# Mutating a minibinder against an AA1-like domain-containing protein

The target is an AA1-like domain-containing protein from the Colletotrichum gloeosporioides species complex.

Target sequence: MHLSLTALFLSLGAAVFGSPTPLSSDLEDIAKRVPYNTCKLDITEIRTCEPQDRNLYTRFRLEGPNQVLWHETPQLSAPGLSINPSKPLELKEAGMEYILKITGRHDKDDVEFRYGLLTWTTDSTSGFAKCRGVTADDWNKGGSHCRTDSRQFQCEFAC

Starting minibinder: MKKDIKKLSKLLDKIIATSSKKAQRMQVFPIMAYVNGSISLDEAISLLDSIEPEVKNNPDKKEFIKVLKKLLEMEKKAQ

Folding the sequences together gives this model.
Amino acid sequence: MHLSLTALFLSLGAAVFGSPTPLSSDLEDIAKRVPYNTCKLDITEIRTCEPQDRNLYTRFRLEGPNQVLWHETPQLSAPGLSINPSKPLELKEAGMEYILKITGRHDKDDVEFRYGLLTWTTDSTSGFAKCRGVTADDWNKGGSHCRTDSRQFQCEFAC
Amino acid sequence: MKKDIKKLSKLLDKIIATSSKKAQRMQVFPIMAYVNGSISLDEAISLLDSIEPEVKNNPDKKEFIKVLKKLLEMEKKAQ
């Protein structure tokens, strides 16, 4: 989440919003001393023209530690796997310590993830669970005709 | 704060030397969740209270939890 107040901070000196707190920074350094596995999640968020309670889907490829494939959404699952808020996707493959929960959100243009104690979204860009966008942000919500839109992200998280 | 961070680091050294990789990750997972913004300061403190009974038979893990909770409590007071 970006705060639109960044311009105000130019007149007030260094902004705190872009920097970790001293405690958070020290604790991050401590936690990073324990080697942790990194899982990779290549994910597409899909929004269809179906009614809002069933219009959010995903396709994704999940690699566990050492790039071991844990999941790849089948091509025949059209348009993808449902992630609507009322029934989030829950995935538990052999090798996973926790359930990966994937939830689309109607009130925001993002996808929420949970794995163990970690929660993040497609807008999370730092820390132990984060994503970056792969496709251009042309998520079209307007116009006289609805059409299916999609966005792609590459995420990684401690696992 | 700096003294407690150094103590936490030294306790982690002992935990790393004596515990499985899984146990090591479990010991720091609350830190990872807090730093990531996945849990609030209050939630992190509550989580540590719930973990403490599971590690009370290991002096280094017990003290690690106590020092970490102290640091989070100090951060809460500073807010």

None of these binders has been made or assayed; all structures and binding effects are predictions.

## Binder helices 1 and 2 near target V34

Step 1 applies L12Y/V28F to the starting design, the first reference, and predicted binding is much lower. In helix 1, Y12 keeps the leucine's contacts with target I30, R33 and V34 and adds a hydrogen bond to the V34 backbone. In helix 2, V28 rests against target A31 and V34, whereas F28 reaches only V34. The ring may fit poorly here, but the two effects cannot be separated.

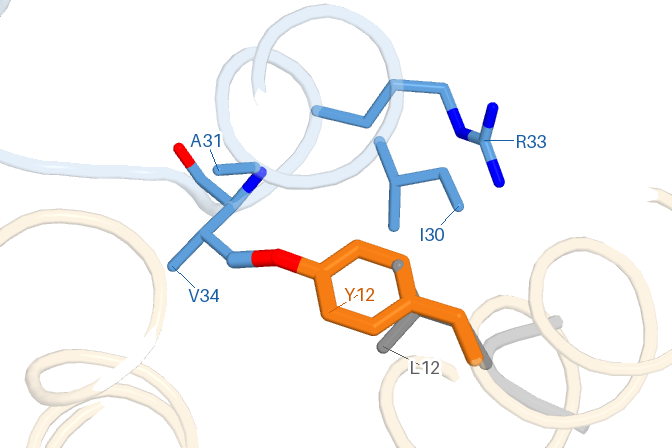
L12Y near target I30, A31, R33 and V34, with the old binder overlaid on the new pose; old side chains are gray, new ones orange and target residues blue. These views use one predicted model apiece and draw its polar contacts as dashes; the discussion ignores those that don't recur across predictions.

In step 2, L12Y/M32A/K61F is predicted to strongly disfavor binding. Y12 again keeps the leucine's partners, and position 61 has no lasting target contact either way. M32 in helix 2 spans target Y36 and F128, while alanine retains only F128, plausibly leaving aromatic surface uncovered.

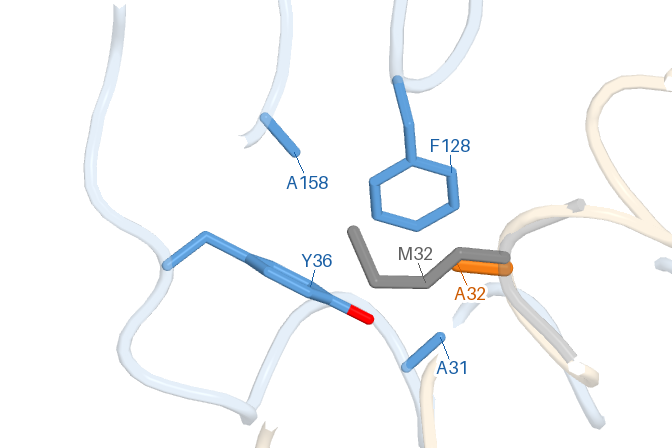
M32A with target A31, Y36, F128 and A158.

Computed for L12Y/K56N/N58I in step 3: tighter binding. Y12 lies against target I30 and V34, giving up R33, and loop positions 56 and 58 stay clear of the target. Binder R25 gains a hydrogen bond to the backbone of target C159, which binder F29 now touches too. No mutation can be credited alone, but tyrosine at 12 appears acceptable. All three are carried forward as the new reference.

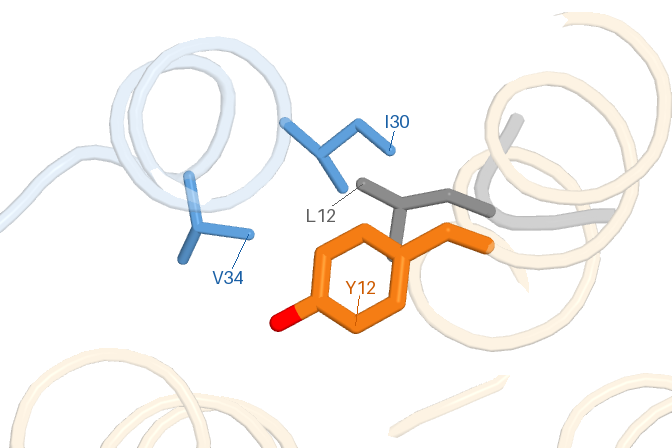
L12Y beside target I30 and V34, with the old binder overlaid on the new pose.

## The flanks of the interface

Step 4 modifies the binder through L8Y/P30V/S38G, and its predicted affinity falls sharply. No reliable complex emerges, so only the old contacts can guide us. Binder L8 touches target I30, binder P30 touches target L117, and the loop residue S38 lies along target L118 and hydrogen-bonds to T119. Glycine lacks serine's hydroxyl and may loosen the loop, though either other mutation could be responsible.

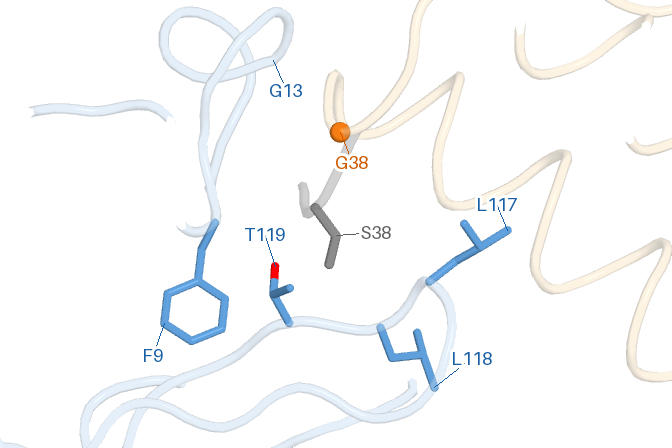
S38G, with the variant overlaid on the earlier pose, near target L117, L118 and T119.

If I5F/Q24N/E75Q, step 5, is tested, it is expected to come out behind the reference. F5 keeps the isoleucine's contact with target D26, and N24 sits more firmly against target V34 than the glutamine does. In helix 4, however, E75 hydrogen-bonds to target T21 and leans on L23, while Q75 only grazes them. That weakened edge may contribute.

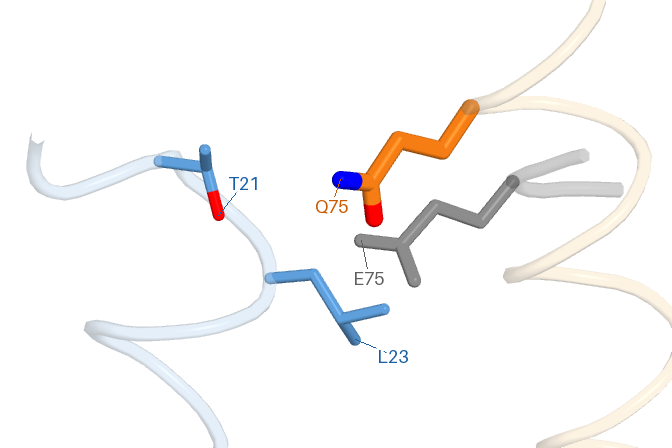
E75Q with target T21 and L23.

## Helix 2 and the target's aromatic surface

For V28F/M32A in step 6, predicted binding is far lower. Position 28 trades target A31 for V34, and shortening M32 gives up target Y36 and A158, leaving F128. The binder also shifts, and its S9 and I16 leave the target. Enlarging one side chain evidently does not make up for shrinking its neighbor.

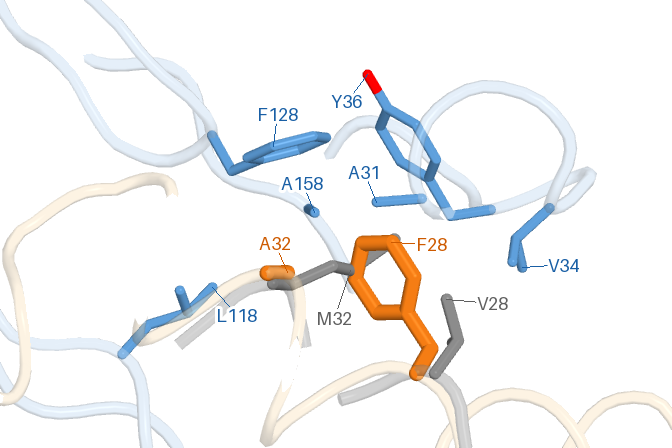
V28F/M32A with target A31, V34, Y36, F128 and A158.

In step 7, V35M/S40L heavily disfavors binding in the model, which finds no dependable placement for the binder. In the reference, V35 nestles among target L27, E28 and F128, while S40 has no stable contact. A longer methionine may overfill that site, although an effect of L40 on the binder's loop cannot be excluded.

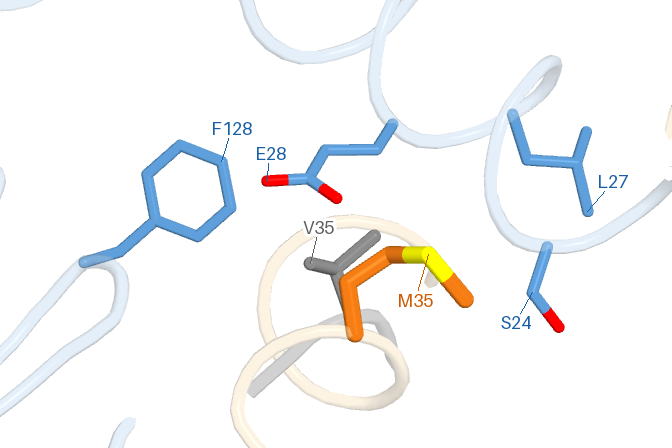
V35M with target S24, L27, E28 and F128.

## The target's acidic helix face and the binder's outer surface

Computed for I5K/L41M/L71I in step 8: much weaker binding. K5 keeps the contact with target D26 and forms salt bridges with D26 and D29. But position 71 moves from target L23 to L27, and M41 loses the leucine's faint touch on both. The binder shifts, breaking the bond from its R25 to target C159. The new charge pairs seem not to offset the altered seating.

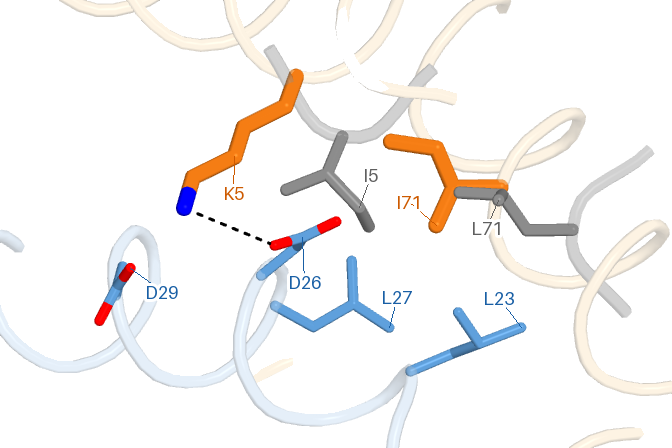
I5K and L71I with target L23, D26, L27 and D29.

Step 9 introduces D49K/E54Q, and predicted affinity rises. Neither position, in helix 3 and the following loop, holds a steady target contact before or after. Binder V28 regains target V34, but other contacts go, including the hydrogen bond from binder E75 to target T21. The contacts do not explain the gain; the binder's more positive charge is one possibility. Both mutations join the reference.

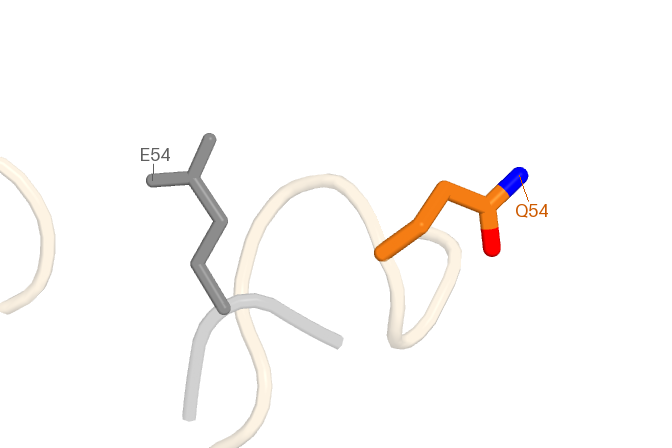
E54Q, with the old binder overlaid on the new pose and no target residue close enough to draw.

## Facing the target helix from L27 to R33

V28F/I45L, step 10, is predicted to finish behind the reference. Position 45 in helix 3 stays off the target. F28 keeps target V34 but loses A31, while binder I16 and I31 let go of target V34 and L27, respectively. The larger ring may disturb the fit along the target helix.

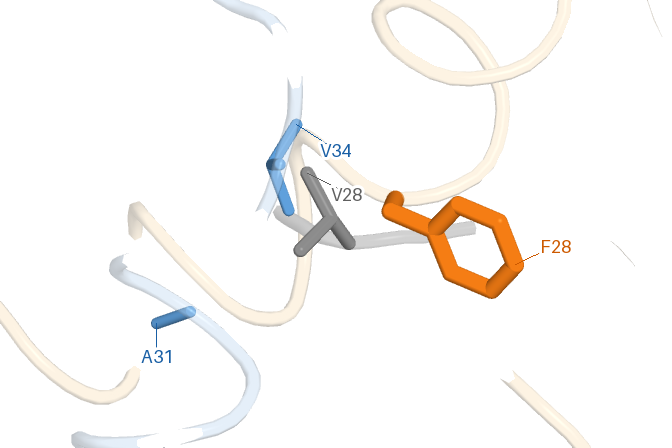
V28F with target A31 and V34.

For I5R/S9P/I31L in step 11, predicted binding is much lower, and the modelled complex is too uncertain to read. In the reference, binder I5 touches target D26, binder I31 touches target L27, and S9 meets target I30 and hydrogen-bonds to R33. Proline removes that hydroxyl and tends to break helices, making S9P a likely, though unproven, culprit.

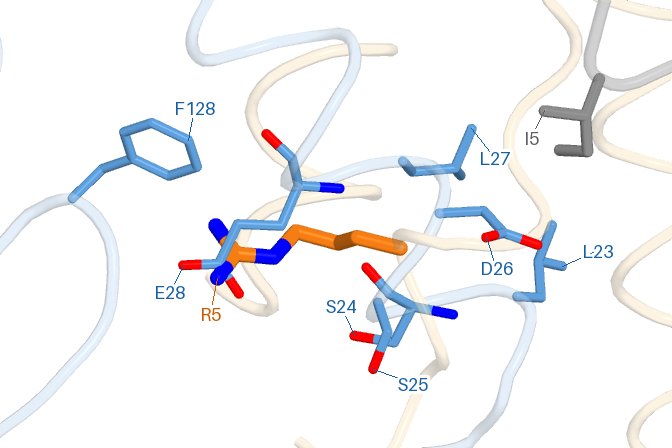
I5R, with the variant overlaid on the earlier pose, near target L23, D26, L27 and E28.

In step 12, K21I/V28F/M32A is computed to work strongly against binding. Position 21 makes no steady contact either way. A32 loses target Y36, and F28 spreads beyond target A31 and V34 to Y36, F128 and A158, apparently taking the methionine's space. Binder N36 slips from target L118 and G127 but gains a bond to the T119 backbone. The ring's broader reach does not rescue this combination.

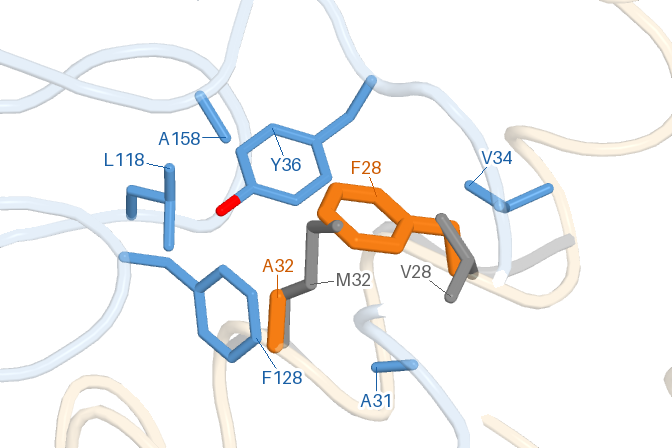
V28F/M32A with target A31, V34, Y36, L118, F128 and A158.

Computed for Y12F/V28A/V35K in step 13: far weaker binding. F12 exchanges target I30 for R33 while keeping V34, and A28 no longer reaches target A31. K35 retains target E28 but abandons L27 and F128. A charged side chain probably suits this largely hydrophobic site poorly, even beside a glutamate, though all three mutations lose contacts.

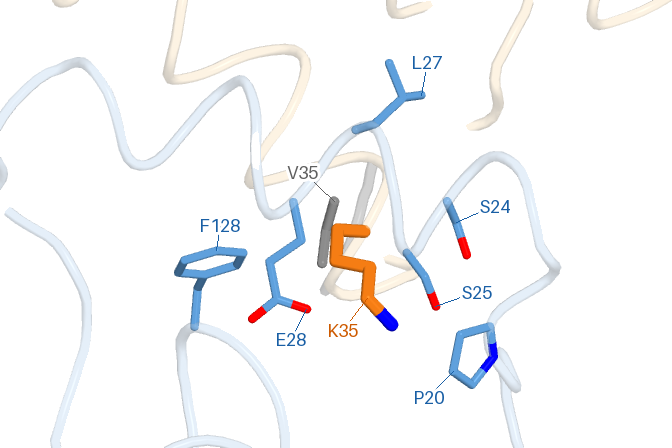
V35K with target S24, L27, E28 and F128.

Step 14 makes I31M/Y34R, and expected affinity drops steeply, with no trustworthy bound arrangement. In the reference, both helix 2 residues cover target L27, and Y34 also meets target S24. Replacing a branched side chain and a ring with flexible ones, one of them charged, may undo that cover.

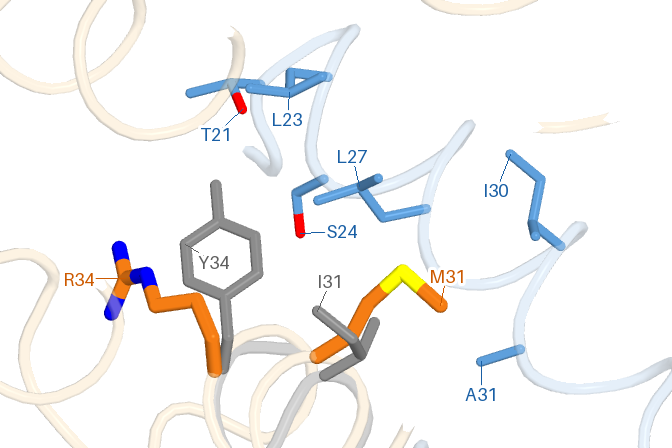
I31M and Y34R with target L23, S24, L27, I30 and A31.

## Around target A31 and Y36

Step 15 tries V28F/M32A on the updated reference, and it is predicted to trail far behind. This time the model cannot place the binder with any certainty. The valine's fit against target A31 and V34 and the methionine's reach across Y36 and F128 again look hard to replace together.

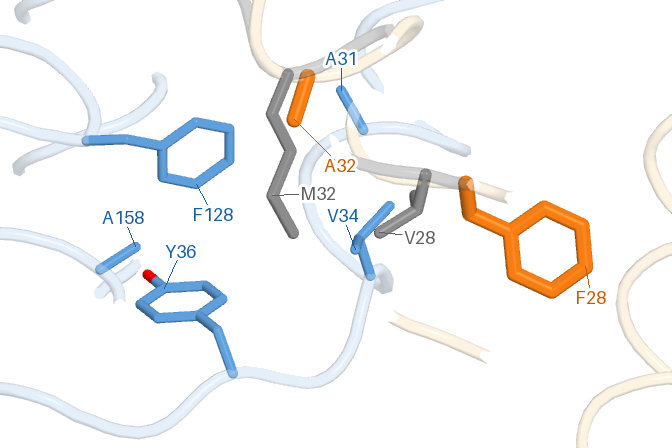
V28F/M32A with target A31, V34, Y36, F128 and A158.

For V28F/K61F in step 16, predicted binding is much lower. Position 61 in helix 4 remains off the target, and F28 touches target V34 but not A31. Binder Y12 gains hydrogen bonds to the backbone of target R33 and V34, yet binder I16 loses target V34. V28F never appears alone, but every combination containing it fares worse, suggesting that phenylalanine is a poor match here.

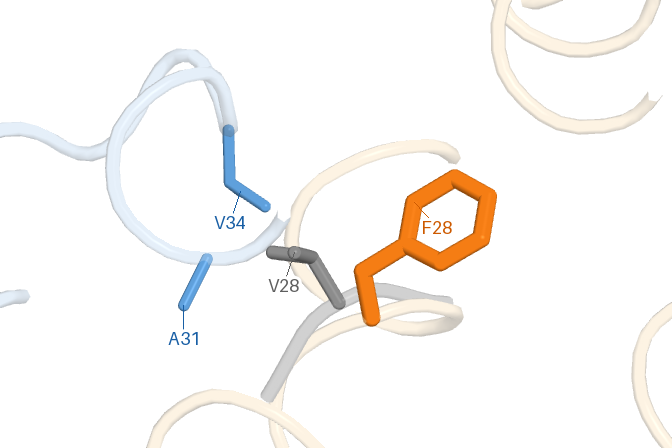
V28F with target A31 and V34.

## What the target wants

The best design is the reference from step 9, carrying L12Y/D49K/E54Q/K56N/N58I. It is predicted to bind better than the start, with a confidently modelled interface.

Final minibinder: MKKDIKKLSKLYDKIIATSSKKAQRMQVFPIMAYVNGSISLDEAISLLKSIEPQVNNIPDKKEFIKVLKKLLEMEKKAQ

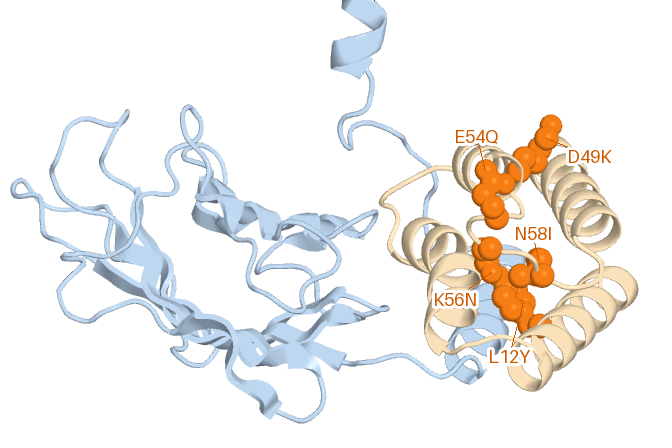
The final complex, with the target pale blue, the binder pale orange and the side chains that differ from the start as orange spheres.

The predictions favor preserving the hydrophobic face of binder helix 2: compact valine at 28 against target A31 and V34, long methionine at 32 across target Y36 and F128, and valine at 35 among target L27, E28 and F128. Binder I31 and Y34 complete the cover over target L27. These preferences are inferred from combined mutations.

In helix 1, the favored design sets L8, Y12 and I16 along target I30 and V34, while S9 and D13 give target R33 a hydrogen bond and a salt bridge. Binder R25 pairs with target E97, and binder N36 and S38 hydrogen-bond to the target backbone at F128, A129 and T119. On the flanks, binder P30, A33 and L47 meet target L117, and binder L71 and E75 meet target L23.

The predictions favor avoiding phenylalanine at binder position 28, alanine at 28 or 32, long or charged side chains at 34 and 35, and proline within helix 1. They leave more room at 49, 54, 56 and 58, away from the target, and suggest that a new hydrogen bond or salt bridge is worth little if the hydrophobic fit suffers.